Minibinder variants against a thioesterase-like domain protein

The target was the fluoroacetyl-CoA-specific thioesterase-like domain-containing protein from Eubacteriales.

Target sequence: MELKKALEEGMSLTIQKKVTIDDAALHYGSGKIQDLFATPRLVALMIEASTQLIDGPLPEGYVSVGHHFEVDHFKPTLVGATVTIEVKISKVVDNRYTLDMNAYDEFGPIGSGQHTRSIVDYKILVKRAQDRERAGK

Starting binder sequence: NRDPNGIKVYTLAELAQLVQNEIDKDYYVESIRRRAREGNKTIYLAIIKHRKEPYKYHLATVDVYDDGMIIITNRKITEKEAKELQ

A model of the two together, with the target as the first chain:
């Protein structure tokens, strides 16, 4: 029995939210920019969108792991404005998923990027980390 | 509308429009309904249909959080699944 066929090219997830002070550049970097949406927060939202899209339909014991991430953040957005983050599965090869990502505020595009993730067994993922510790001994 | 301190309550029509803004122009939101309340979010389901090909459907799940965050997940579904959800 096919347990699911939910992860296909064209599947997408969109997050829309207001930028809060917790999303502000004040909390990242020098602390000198207080009222603008922070690039690390954009990255976090893109990854959150990607994991919700992919991991949500996965059977128990499986997760996705990121392998590559690139982003351009080319417009500033003020705290209080609304941002929209869109991720879409654009390519599937075996257990590897490529996501195209776009971000907008109320005035238009503010960022774009690409992210890759692979579906893995969680226990195997943890074992790989443990094996690295043993080998580095 | 920017309102850093406000909370917006959405009508079904407003949520349908938000979904419509995020989907391919060849598709339209055929129906939307409230599905459930879970913790700090209200979940809606939107059936999305192709304008010309009667068997092509998508499902959008719309999570509306109390803090105003909205998450829209869009996936392809079969005609059978669409009819079971309506």
């Amino acid at each position: 029995m096919e347990l699911k066929k939910a992860l296909e090219e064209g599947m997408s997830l969109t997050i829309q939210k207001k930028v809060t002070i917790d999303d502000a550049a004040l909390h990242y970097g020098s602390g000198k920019i207080q009222d603008l949406f922070a690039t690390p927060r954009l990255v976090a939202l893109m990854i959150e969108a990607s994991t919700q899209l992919i991991d949500g339909p996965l059977p128990e014991g499986y997760v996705s792991v990121g392998h590559h991430f690139e982003v351009d953040h080319f417009k500033p957005t003020l705290v209080g404005a609304t941002v929209t983050i869109e991720v879409k599965i654009s390519k599937v090869v075996d257990n590897r998923y490529t996501l195209d990502m776009n971000a907008y505020d109320e005035f238009g595009p503010i960022g774009s990027g690409q992210h890759t993730r692979s579906i893995v067994d969680y226990k195997i993922l943890v074992k790989r980390a443990q094996d690295r510790e043993r080998a580095g001994k | 509308n920017r309102d850093p301190n406000g909370i917006k309550v959405y009508t079904l029509a407003e949520l349908a429009q938000l979904v419509q803004n995020e989907i391919d122009k060849d598709y339209y939101v055929e129906s939307i309904r409230r599905r459930a309340r879970e913790g700090n979010k209200t979940i809606y389901l939107a059936i999305i249909k192709h304008r010309k090909e009667p068997y092509k459907y998508h499902l959008a799940t719309v999570d509306v959080y109390d803090d105003g965050m909205i998450i829209i997940t869009n996936r392809k579904i079969t005609e059978k699944e669409a009819k079971e959800l309506q």

All structures and binding effects described here were predicted by computation, and none was measured.

The first variant changed Arg75 to Tyr in strand 4 of the binder and was computed to be favorable. Arg75 had rested against target Met11. The tyrosine kept that contact and also reached target Lys5, while elsewhere binder Arg2 lost its contact with target Gly80. An uncharged side chain probably suited this spot better, since it lay beside a hydrophobic methionine and near a positively charged lysine. This variant became the parent, the design on which further mutations were made.

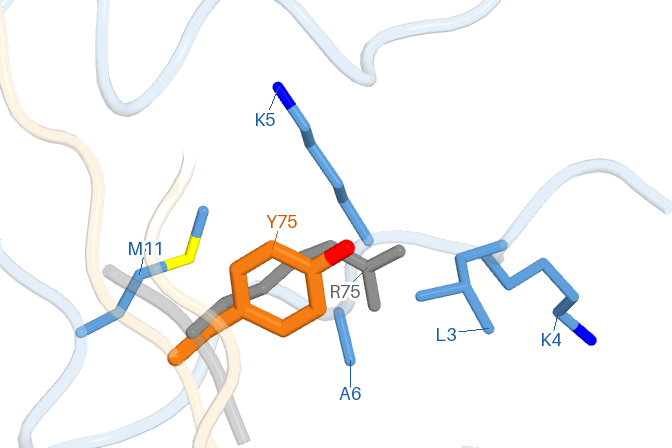
Binder Arg75 to Tyr, with the old side chain in gray, the new one in orange, and target Leu3, Lys4, Lys5, Ala6 and Met11 in blue. Dashes in these pictures mark polar contacts in a single prediction; some don't hold up in repeat predictions, and the text doesn't count them.

Ile70 to Ser and Asn74 to Ala, made together in binder strand 4, were computed to be strongly unfavorable. In the parent, the backbones of these residues formed hydrogen bonds with the backbones of target Gln16 and Ser12, respectively, pairing the binder strand with a target strand. The variant could not be placed reliably on the target. Side-chain changes leave the backbone groups available, but losing a good strand former such as isoleucine may have made their alignment harder to hold. The effects of the two mutations could not be separated, and neither was kept.

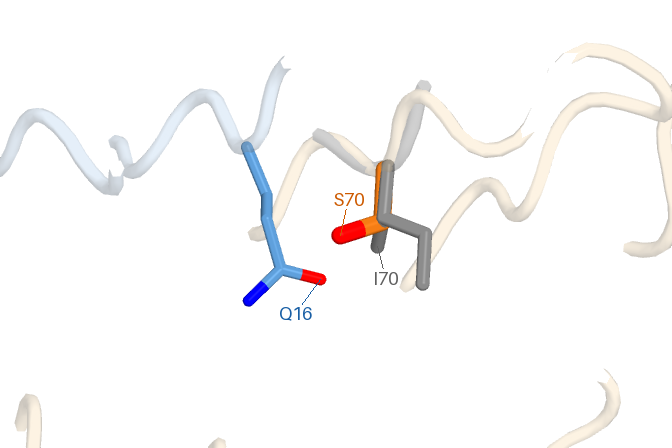
Binder Ile70 to Ser, shown with target Gln16.

Changing binder Tyr75 to Glu gave an unfavorable prediction. The glutamate still lay against target Met11 but lost the contact with target Lys5, and no salt bridge replaced it despite their opposite charges. A likely cost was holding a carboxylate, which prefers water, against a nonpolar side chain. Tyr75 stayed.

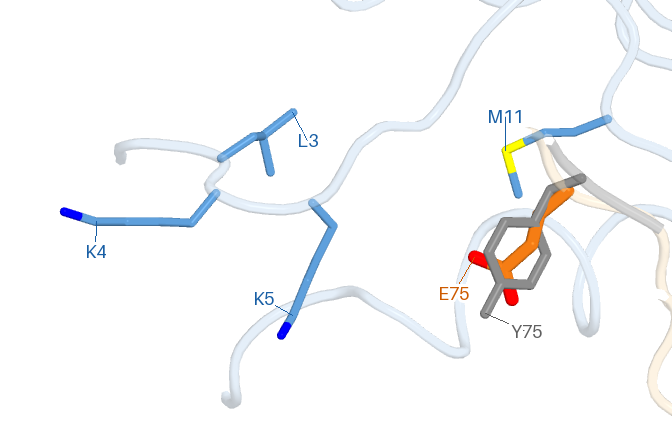
Binder Tyr75 to Glu beside target Leu3, Lys4, Lys5 and Met11.

At the same binder position, Tyr75 to Thr was computed to be about neutral. Threonine touched target Met11 without reaching Lys5, and binder Ile71 picked up a contact with target Gln52. The contact with the lysine therefore seemed dispensable, which pointed to charge as the trouble with glutamate. The parent was retained.

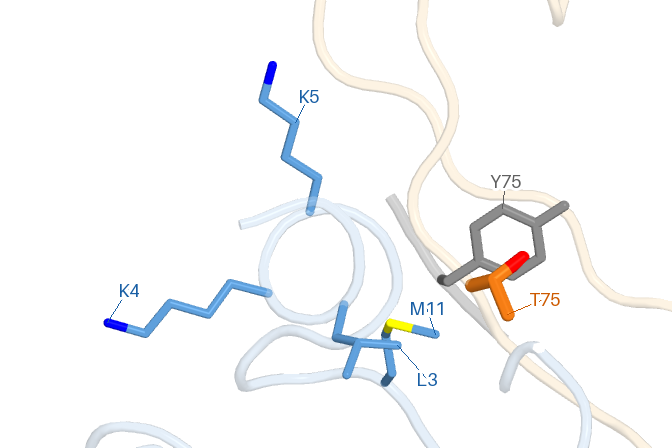
Binder Tyr75 to Thr, with target Leu3, Lys4, Lys5 and Met11 drawn.

Binder Tyr75 to Ile left predicted binding essentially unchanged. As with threonine, the contact with target Met11 remained, that with target Lys5 went, and binder Ile71 met target Gln52. Uncharged side chains of quite different shapes had thus done about equally well here, whereas arginine and glutamate both fell below tyrosine. The parent kept Tyr75.

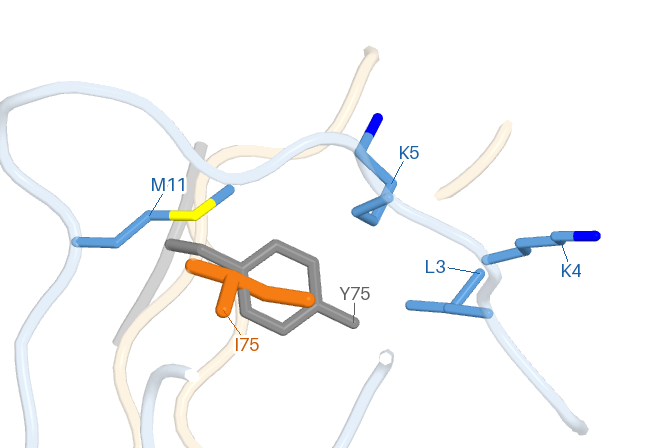
Binder Tyr75 to Ile near target Leu3, Lys4, Lys5 and Met11.

In helix 1 of the binder, Glu22 to Ile was computed to be favorable. The glutamate had leaned on target Thr14 and formed a hydrogen bond with it, but it also sat close to the negative charge of target Glu86. Isoleucine only grazed those residues, and binder Ile71 gained a contact with target Gln52. Relief of repulsion between the carboxylates plausibly outweighed the lost hydrogen bond. Ile22 was carried forward with Tyr75.

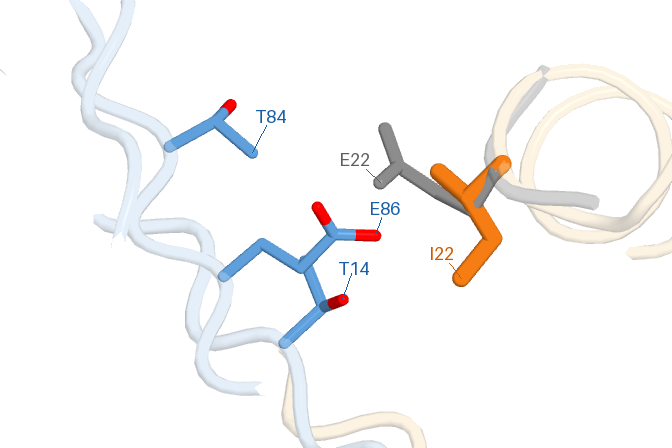
Binder Glu22 to Ile, shown with target Thr14, Thr84 and Glu86.

Back in binder strand 4, Ile72 to Tyr came out as highly unfavorable in the computation. Ile72 had been hydrogen bonded to target Thr14, backbone to backbone, in the middle of the paired strands. With tyrosine there was no dependable model of the complex, so no new contacts could be read. The large ring may have been hard to accommodate while keeping the strands together. The mutation was dropped.

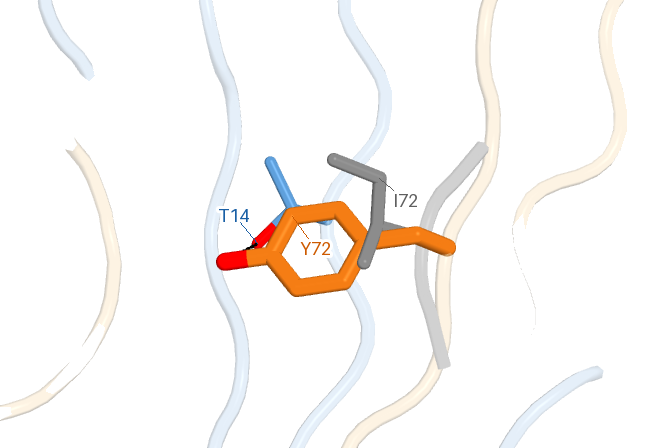
Binder Ile72 to Tyr next to target Thr14.

The variant with binder Asn74 to Ile was computed to be roughly equivalent to the parent. Both residues made the same main-chain hydrogen bond to target Ser12, and isoleucine added no contact. This position appeared to contribute through its backbone, with little preference between these polar and nonpolar side chains. Asn74 remained.

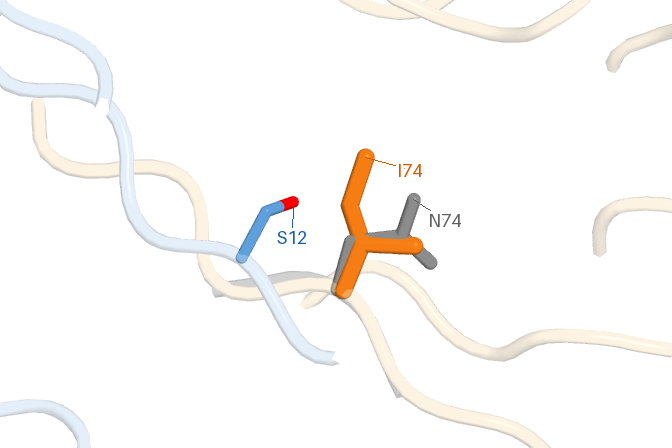
Binder Asn74 to Ile alongside target Ser12.

For binder Ile70 to Tyr, the computed effect was large and unfavorable. The backbone hydrogen bond to target Gln16 survived, and the tyrosine both lay against that glutamine and made a further hydrogen bond to it. These added contacts did not explain the result. One possibility was that an aromatic ring fitted this part of the binder's sheet less well than an aliphatic side chain. Ile70 was left in place.

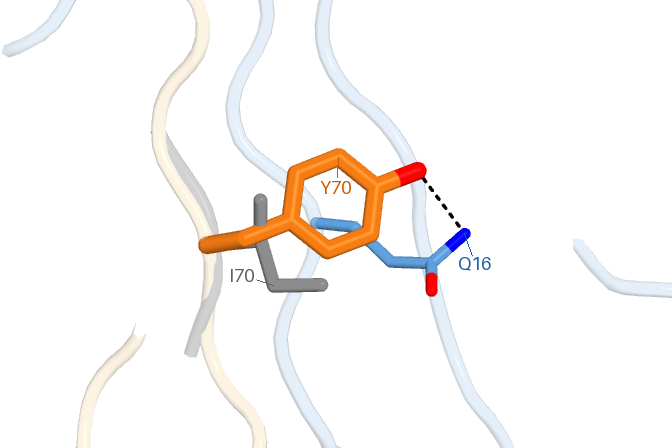
Binder Ile70 to Tyr, with target Gln16 drawn.

Arg2 to Glu, in the loop at the binder's N terminus, had a neutral predicted effect. In the starting design Arg2 had formed a hydrogen bond to the backbone of target Val79, but in the current parent it had no persistent contact with the target, and neither did the glutamate. Reversing a charge presumably mattered little at so loosely engaged a position. The mutation was not adopted.

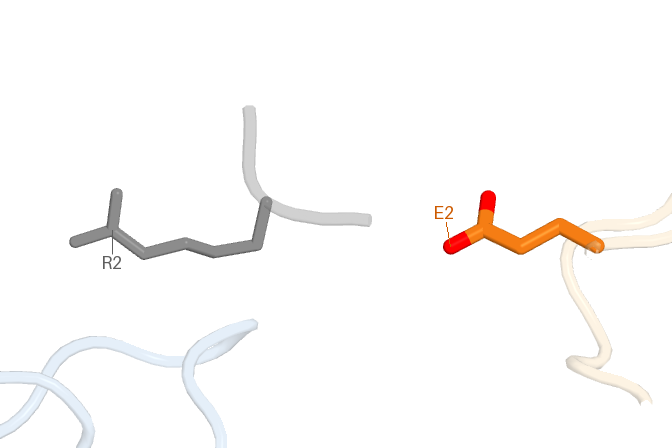
Binder Arg2 to Glu, with the old binder laid onto the new pose and no target residue near enough to draw.

The next variant combined Thr61 to Ile in binder strand 3 with Thr73 to Leu in strand 4, and it was computed to be favorable. Position 61 had no lasting contact with the target before or after. Thr73 had only brushed target Ser12, Leu13 and Leu53, whereas the leucine settled against target Lys5. Meanwhile binder Ile71 lost its contacts with target Ile15 and Gln52. Leucine may have made use of the hydrocarbon stem of the lysine, and isoleucine may have steadied the binder's own sheet, but neither was tried alone, so the gain belonged to the pair. Both entered the parent.

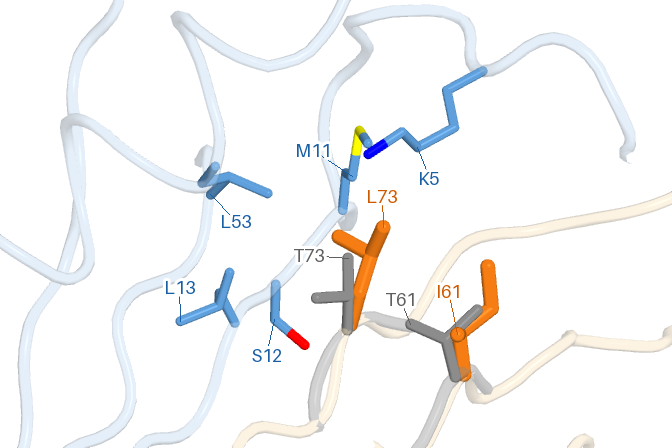
Binder Thr73 to Leu and Thr61 to Ile, shown with target Lys5, Met11, Ser12, Leu13 and Leu53.

In a binder loop, Tyr55 to Gly was computed to make little difference. Neither residue held a steady contact with the target, which probably explained why removing an entire ring was tolerated. Binder Ile71 regained its contact with target Ile15, with no evident benefit. The parent stayed as it was.

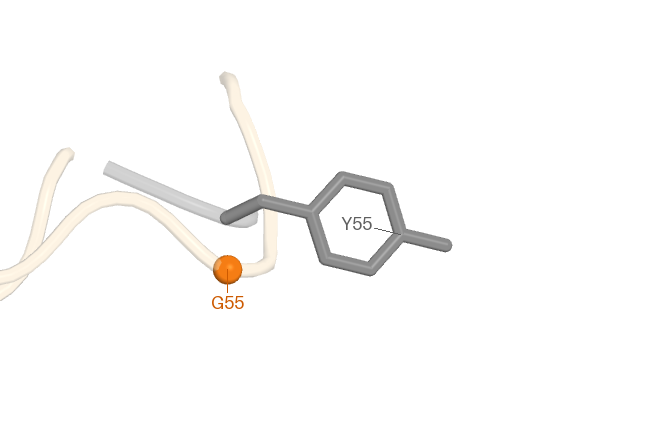
Binder Tyr55 to Gly, with no target residue close enough to be shown.

Arg35 to Tyr in binder strand 1 was neutral in the prediction. The arginine had skimmed target Met1, and the tyrosine instead lay against target Leu3. A ring on a leucine is a reasonable hydrophobic pairing, but this one, in the target's N-terminal loop, apparently added little. Arg35 was kept.

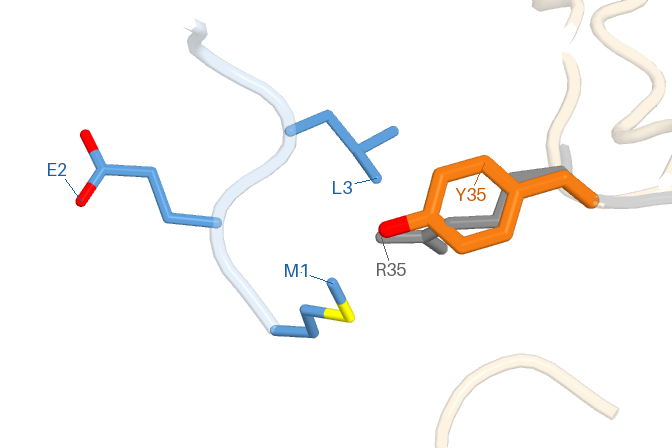
Binder Arg35 to Tyr near target Met1, Glu2 and Leu3.

Together, Ile70 to Phe in binder strand 4 and Leu85 to Phe in binder helix 2 were computed to be unfavorable. Phe70 preserved the backbone hydrogen bond to target Gln16 and also pressed against that residue. Leu85 had been in contact with target Leu3, whereas Phe85 gave this up and only lightly touched target Met1. The cost could have come from losing the contact between leucines, from placing a ring at position 70 as in the tyrosine variant, or from both. Neither mutation went forward.

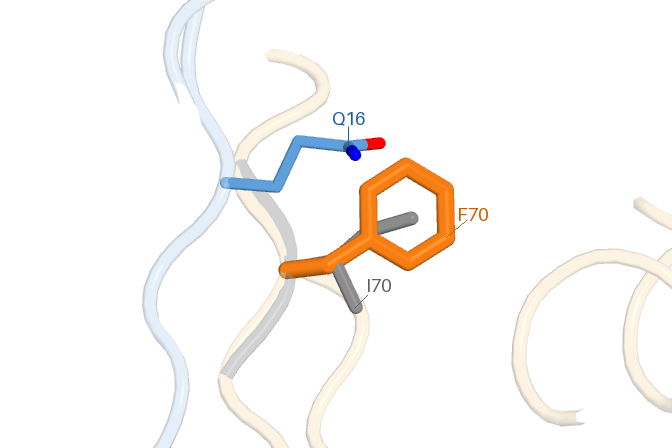
Binder Ile70 to Phe beside target Gln16.

With binder Ile70 to Leu, predicted binding stayed about level. Leucine maintained the backbone hydrogen bond to target Gln16 and added side-chain contact with it, as the aromatic residues had. Touching the glutamine thus seemed to matter less than having an aliphatic side chain of moderate size. The parent kept Ile70.

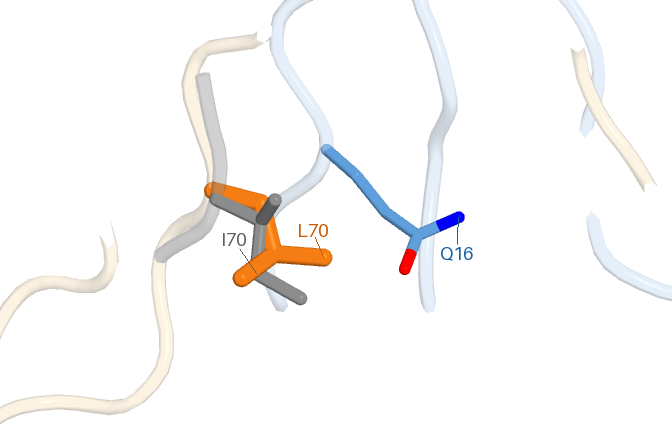
Binder Ile70 to Leu, shown with target Gln16.

Binder Ile72 to Phe was computed to be unfavorable. The backbone hydrogen bond to target Thr14 persisted and the ring rested on that threonine, so the contacts gave no clear reason for the decline. Binder Ile71 also regained target Ile15. Taken with the tyrosine variant at position 72, the result suggested that the compact, branched isoleucine suited the middle of the strand better than a ring did. Ile72 stayed.

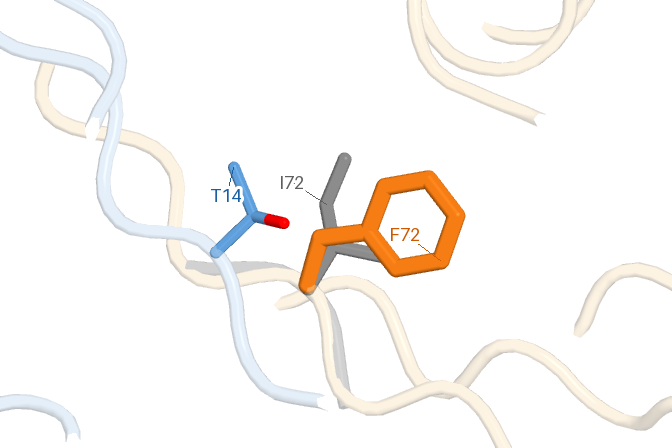
Binder Ile72 to Phe, with target Thr14 drawn.

The best design overall carried Glu22 to Ile, Thr61 to Ile, Thr73 to Leu and Arg75 to Tyr. It was computed to be far more favorable than the starting design, and its interface was predicted with confidence.

Final binder sequence: NRDPNGIKVYTLAELAQLVQNIIDKDYYVESIRRRAREGNKTIYLAIIKHRKEPYKYHLAIVDVYDDGMIIILNYKITEKEAKELQ

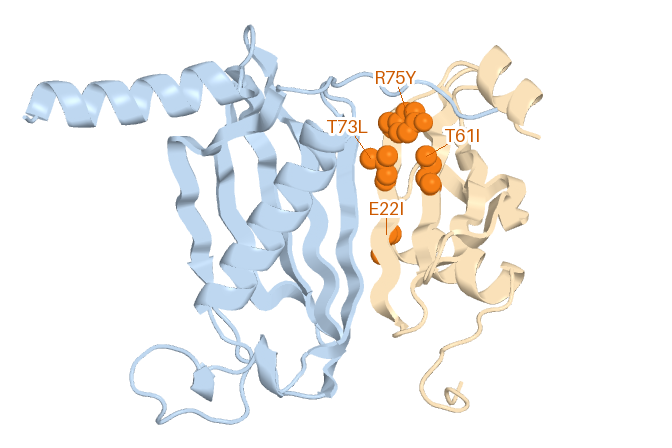
The whole final complex, with the target in pale blue, the binder in pale orange and the side chains that differ from the start as orange spheres.

The predictions favored a binder that paired a strand with the target, through backbone hydrogen bonds from binder Ile70, Ile72 and Asn74 to target Gln16, Thr14 and Ser12, respectively. Position 70 did best with Ile or Leu, position 72 did best with Ile, and position 74 accepted Asn or Ile. The alternating binder residues supplied largely hydrophobic contacts: Met69 with target Ile15 and Lys17, Ile71 with target Leu13, Leu73 with target Lys5, and Tyr75 with target Lys5 and Met11. Position 75 favored an uncharged side chain, with Tyr, Thr and Ile about equal, while the support for Leu73 came only in combination with Ile61. From the binder's helices, the uncharged Ile22 lay against target Thr14 in the final model, and Glu81 and Leu85 met target Leu3.

The predictions argued against aromatic rings at binder positions 70 and 72, a charged residue at binder position 75, and an acidic residue at binder position 22, close to target Glu86. Binder Ser70 with Ala74, and Phe85 with Phe70, were disfavored as pairs. Extra contacts alone were a poor guide, and predicted binding was best when the strand pairing was preserved and poorly placed charges around it were removed.